Substitutions in a minibinder against valyl-tRNA synthetase

The target, from valyl-tRNA synthetase of the Klebsiella/Raoultella group: MTSNQLTRERLEKIKSWREIYGAGSNVMLPAEEAEELALMALAAMDSEPVAWLAIYHGEVYDEAIGITRSVVEAQADHFGWESALTEIIPLYRHAQPALVVPDEMSLEKVAEMTAARGAECSIRDGIIAARWWNACRAAMLATAQREVEP

The starting binder, 77 residues long: SEKLFQKYLKIATKLSVEFFAESIEENKDYYMGSDDLSDDEKEKKYKKNGKNFKSLMKDFYNLFVKQLREKIDAADQ

Two binder helices lie across a mostly helical site on the target. Its nonpolar surface includes Pro102, Met113, Ile128, Trp132, Trp133 and Met140, and its charged residues include Asp103, Arg117, Arg124, Asp125 and Glu147. All structures and binding outcomes here are computed predictions, and none comes from an assay. Each trial makes one substitution in the template, the best design so far, and only an improvement is carried forward.

1. With Ser55Gly, predicted binding holds steady. This helix 2 residue hydrogen-bonds to target Arg117 through its backbone. Glycine keeps that bond, which probably explains why the side chain is dispensable.

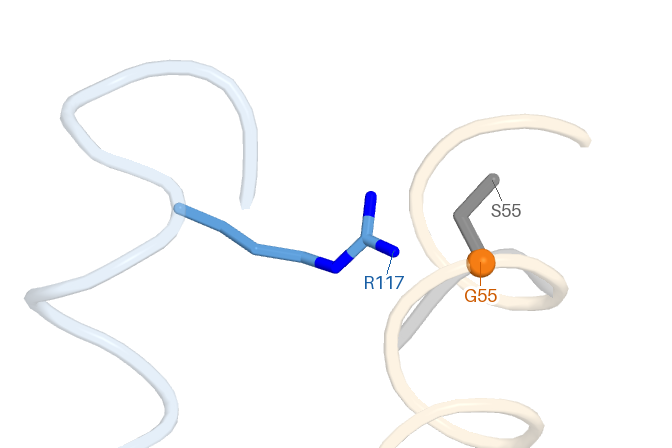
Ser55Gly beside target Arg117, with the old side chain in gray, the new one in orange and the target's residues in blue. Only one of the repeated predictions is pictured each time, with dashes for its possible hydrogen bonds; the description keeps to bonds found in a majority of the models.

2. Against the template, Tyr61Trp ties on modelled affinity. Either ring on helix 2 rests against target Trp132, so the larger one finds no new partner. Hydrogen bonds elsewhere come and go with no apparent net benefit.

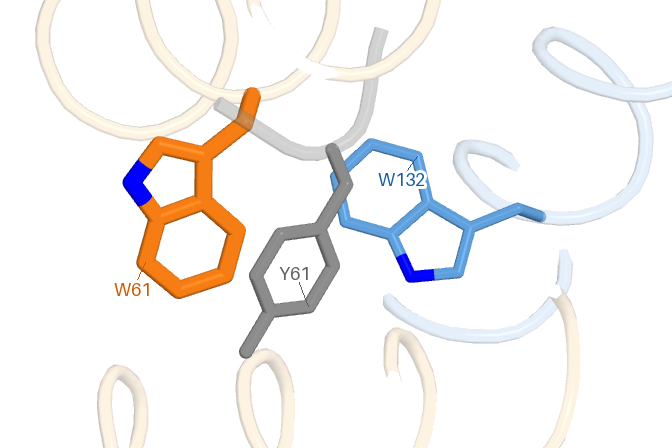
Tyr61Trp beside target Trp132.

3. Tyr8Trp is predicted to be unfavorable. The helix 1 tyrosine lies against target Met140 and hydrogen-bonds to its backbone. Tryptophan touches target Met140 and Thr143 but loses the bond. Trial 2 loses the same bond without penalty, so the bulkier ring may be the greater problem. Tyr8 stays.

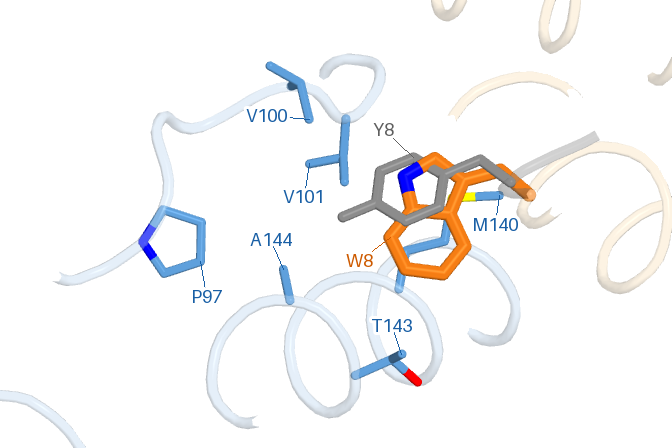
Tyr8Trp with target Val100, Met140, Thr143 and their neighbors.

4. Binding holds steady with Leu15Ala, per the model. Leucine on helix 1 contacts target Cys136, whereas alanine only grazes Cys136 and Trp132. The leucine's bulk seems to contribute little, or its loss is offset by new contacts such as a hydrogen bond from binder Ser16 to target Trp132.

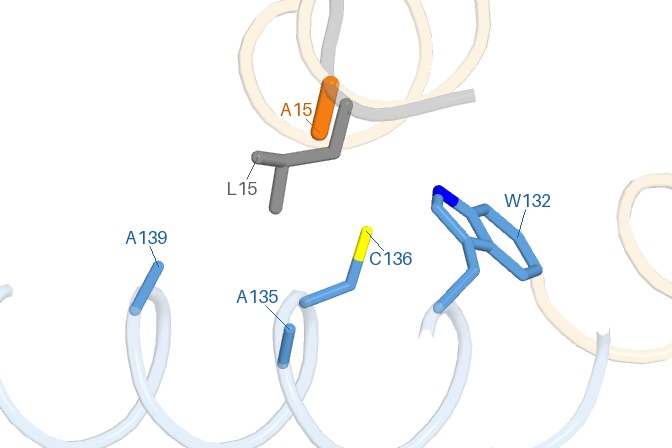
Leu15Ala with target Trp132, Ala135, Cys136 and Ala139.

5. The Leu63Ala variant ties with the template on predicted affinity. Alanine on helix 2 still reaches both of leucine's target partners, Met113 and Trp133, suggesting that a methyl group is enough here.

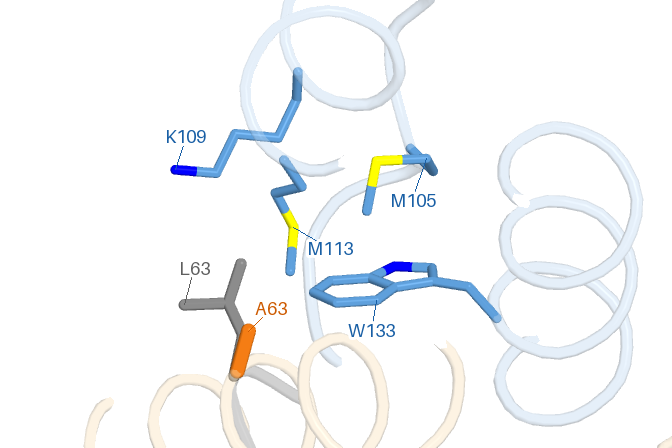
Leu63Ala with target Met105, Lys109, Met113 and Trp133.

6. Leu4Val has no appreciable effect on computed binding. Leucine, early in helix 1, merely brushes target Val100 and Glu147, and the shorter valine makes no consistent contact. There is probably little to lose.

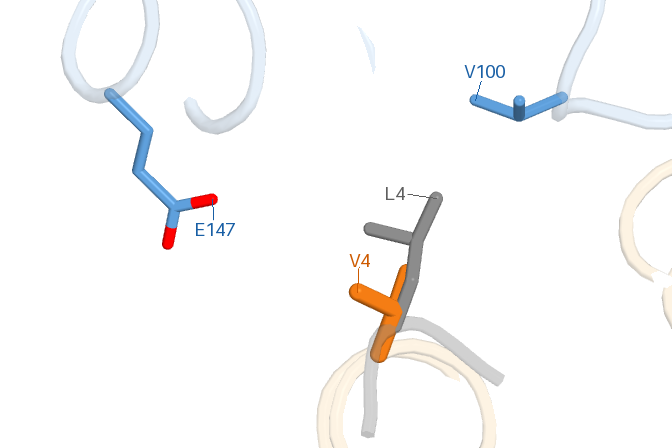
Leu4Val with target Val100 and Glu147.

7. With Leu68Val, predicted binding drops. Both side chains on helix 2 meet target Pro102, though the shorter, β-branched valine may fit less snugly and generally suits a helix less well. Binder Tyr8 also loses its hydrogen bond to the target's Met140 backbone while gaining contact with Val100, but these contacts do not settle the cause. Leu68 stays.

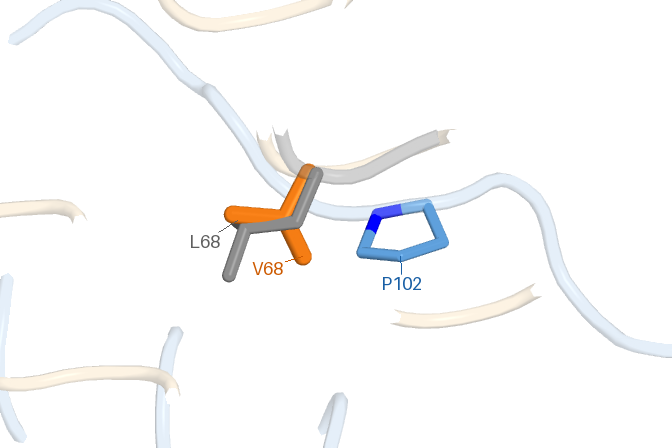
Leu68Val beside target Pro102, with the old binder superimposed on the new pose.

8. Against the template, Ser23Leu comes out level on modelled affinity. Serine on helix 1 already touches target Ile128, and leucine keeps that partner without adding another. Although leucine is the closer chemical match, neither this nor the shifts elsewhere seem to bring a net gain.

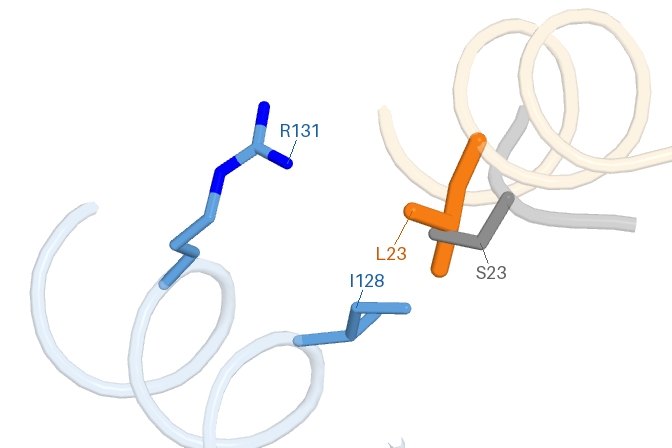
Ser23Leu with target Ile128 and Arg131.

9. Leu4Arg is neutral for predicted binding. Arginine replaces leucine's glancing contacts with a salt bridge to target Glu147. A charge pair at the edge of an interface competes with water, which may be why arginine, leucine and valine all fare alike here.

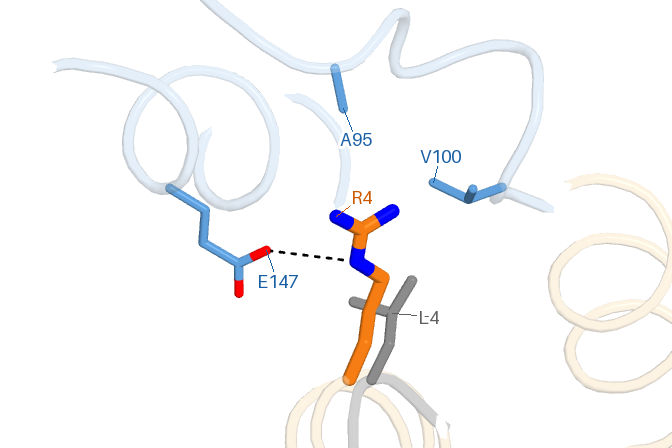
Leu4Arg with target Ala95, Val100 and Glu147.

10. Computed binding stays about the same with Phe19Ala. The ring on helix 1 spans target Arg131, Trp132 and Ala135, while alanine retains only Trp132. New contacts may compensate: binder Tyr30 and Gln67 hydrogen-bond to target Ser122 and the Asp103 backbone, respectively, and binder Ile72 meets target Val100. The template is still the starting design.

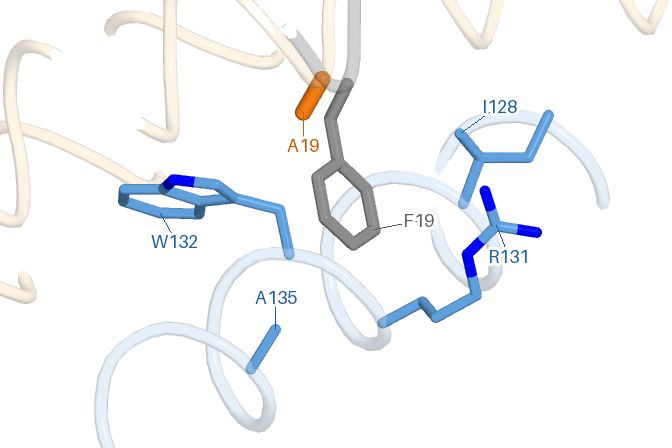
Phe19Ala with target Ile128, Arg131, Trp132 and Ala135.

11. Against the template, Leu15Ser wins on predicted affinity. Serine trades leucine's nonpolar contact with target Cys136 for a hydrogen bond to target Trp132. Since alanine only ties, the hydroxyl probably matters more than the reduction in size. Binder Phe19, Phe60 and Phe64 also gain contact with target Ile128, Ala130 and Arg137, respectively, while binder Lys7, Tyr8 and Ala12 give up interactions. Ser15 enters the template.

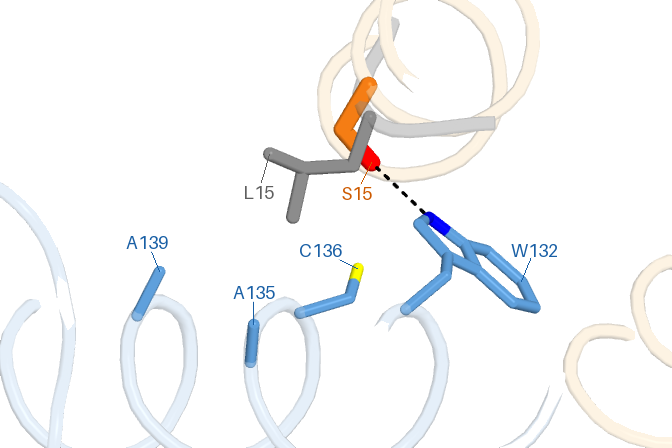
Leu15Ser with target Trp132, Ala135, Cys136 and Ala139.

12. Asn27Trp is unfavorable for modelled binding. Asparagine on helix 1 lies against target Arg124 and hydrogen-bonds to it. Tryptophan instead bonds to target Asp125 and leans on Ile128, and binder Ser15 loses its bond to target Trp132. The large ring may unsettle how the helix sits. Asn27 stays.

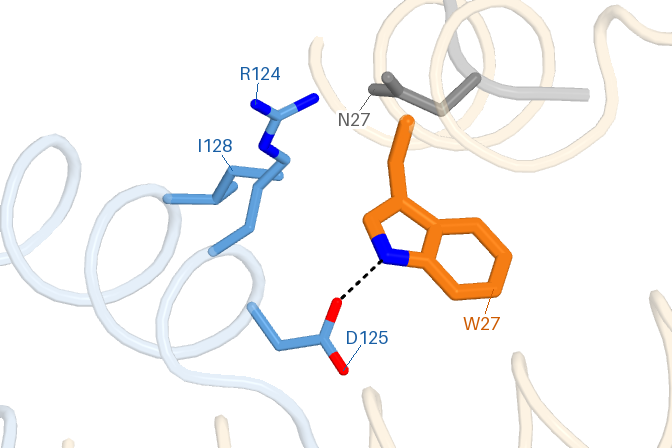
Asn27Trp with target Arg124, Asp125 and Ile128.

13. With Ser15Phe, binding falls, per the model. The ring covers target Trp132, Ala135 and Cys136 but cannot replace serine's hydrogen bond, and binder Ile11 shifts from target Met140 to Thr143. Taken with leucine and alanine, this suggests that a small polar group is worth more here than nonpolar coverage. Ser15 stays.

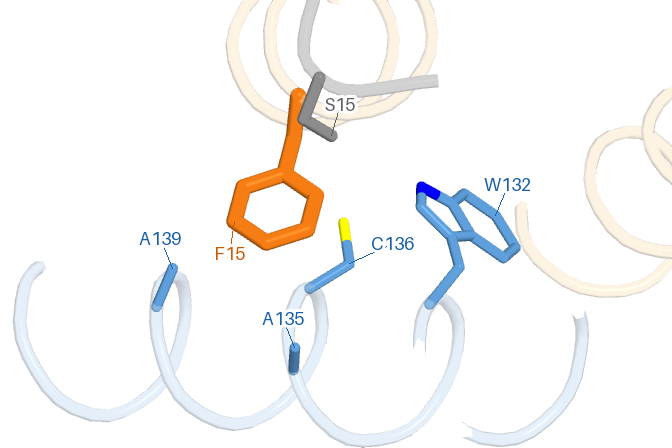
Ser15Phe with target Trp132, Ala135, Cys136 and Ala139.

14. The Phe19Ile variant loses to the template on predicted affinity. Phenylalanine now contacts target Ile128, Arg131 and Trp132, and isoleucine keeps only Trp132. Alanine is similarly limited yet ties in trial 10, so lost contact alone is not an explanation. The ring may matter more alongside binder Ser15, or β-branching may fit poorly. Phe19 stays.

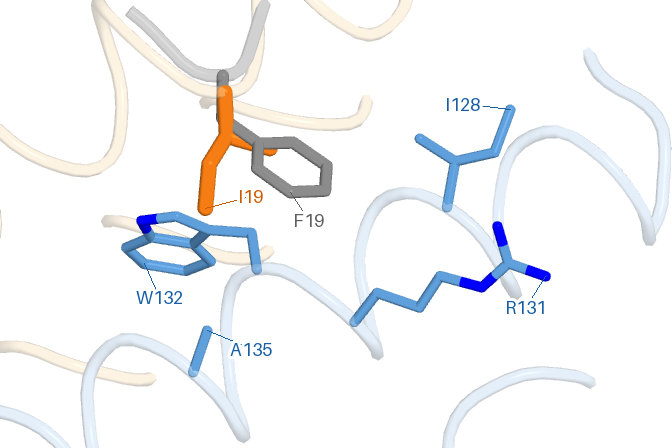
Phe19Ile with target Ile128, Arg131, Trp132 and Ala135.

15. Phe60Trp leaves computed binding essentially unchanged. Both rings on helix 2 nestle among target Met105, Val110, Met113, Ala129 and Ala130, with tryptophan gaining Gly126 and losing Trp132. This nonpolar pocket appears to accept either aromatic. The template keeps Phe60.

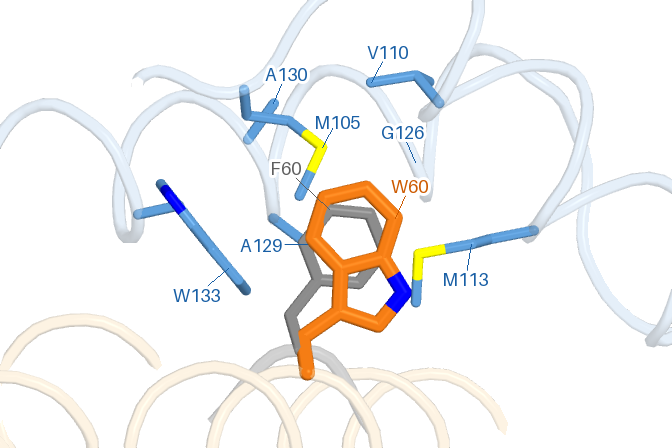
Phe60Trp with target Met105, Val110, Met113, Gly126, Ala129, Ala130 and Trp133.

16. With Tyr31Phe, predicted binding rises. Removing the hydroxyl ends this helix 1 residue's hydrogen bond to target Asp125, leaving a ring that only skims Asp125 and Ile128. Neighboring binder Tyr30 now settles against target Asp125 and hydrogen-bonds to both it and Ser122. The Ser122 bond also appears in variants that tie or lose, so Tyr30 taking over Asp125 is the likelier source of the gain. Phe31 enters the template.

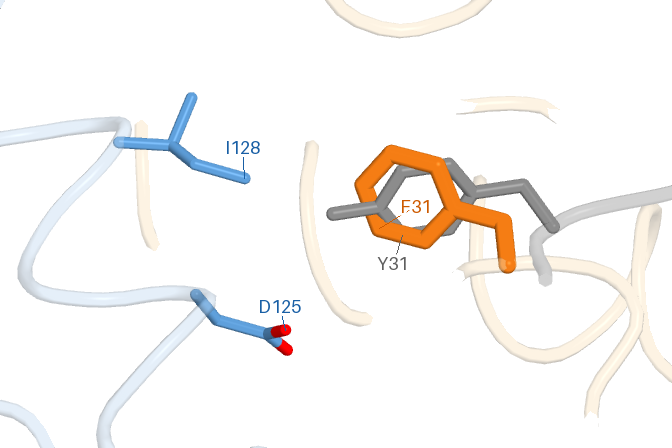
Tyr31Phe with target Asp125 and Ile128.

The best design carries Leu15Ser and Tyr31Phe. It ranks far above the start in predicted binding, and its interface is modelled with confidence.

Its sequence: SEKLFQKYLKIATKSSVEFFAESIEENKDYFMGSDDLSDDEKEKKYKKNGKNFKSLMKDFYNLFVKQLREKIDAADQ

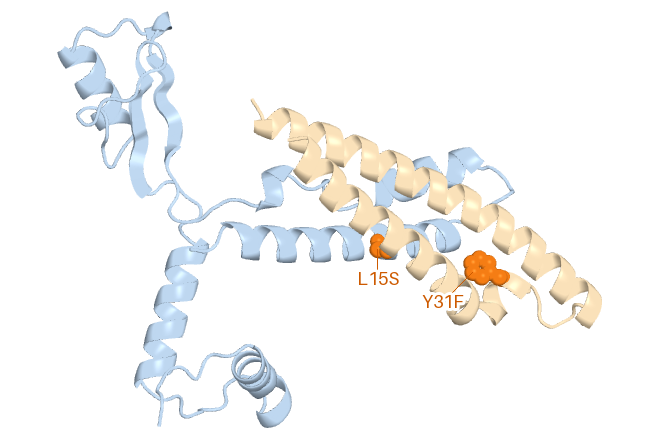
The final complex, with the target in pale blue, the binder in pale orange and the side chains changed by Leu15Ser and Tyr31Phe as orange spheres.

For this target, the predictions favor a nonpolar face on binder helix 2. An aromatic at position 60 fills the pocket around target Met113 and Ala129, and leucine is preferred to valine at 68, against target Pro102. Binder Phe64 lies across target Trp132, Trp133 and Met140, while binder Asp59 and Lys71 form salt bridges with target Arg117 and Asp103, though no trial tests these three positions.

On helix 1, the predictions favor well-placed polar groups: serine at 15 for target Trp132, asparagine at 27 for target Arg124, and phenylalanine at 31, which seems to leave target Asp125 free for binder Tyr30. They also support keeping binder Tyr8 and Phe19. They argue against tryptophan at 8 or 27, phenylalanine at 15 and isoleucine at 19. Binder positions 4, 23, 55, 61 and 63 tolerate the substitutions tried, with no expected gain in affinity.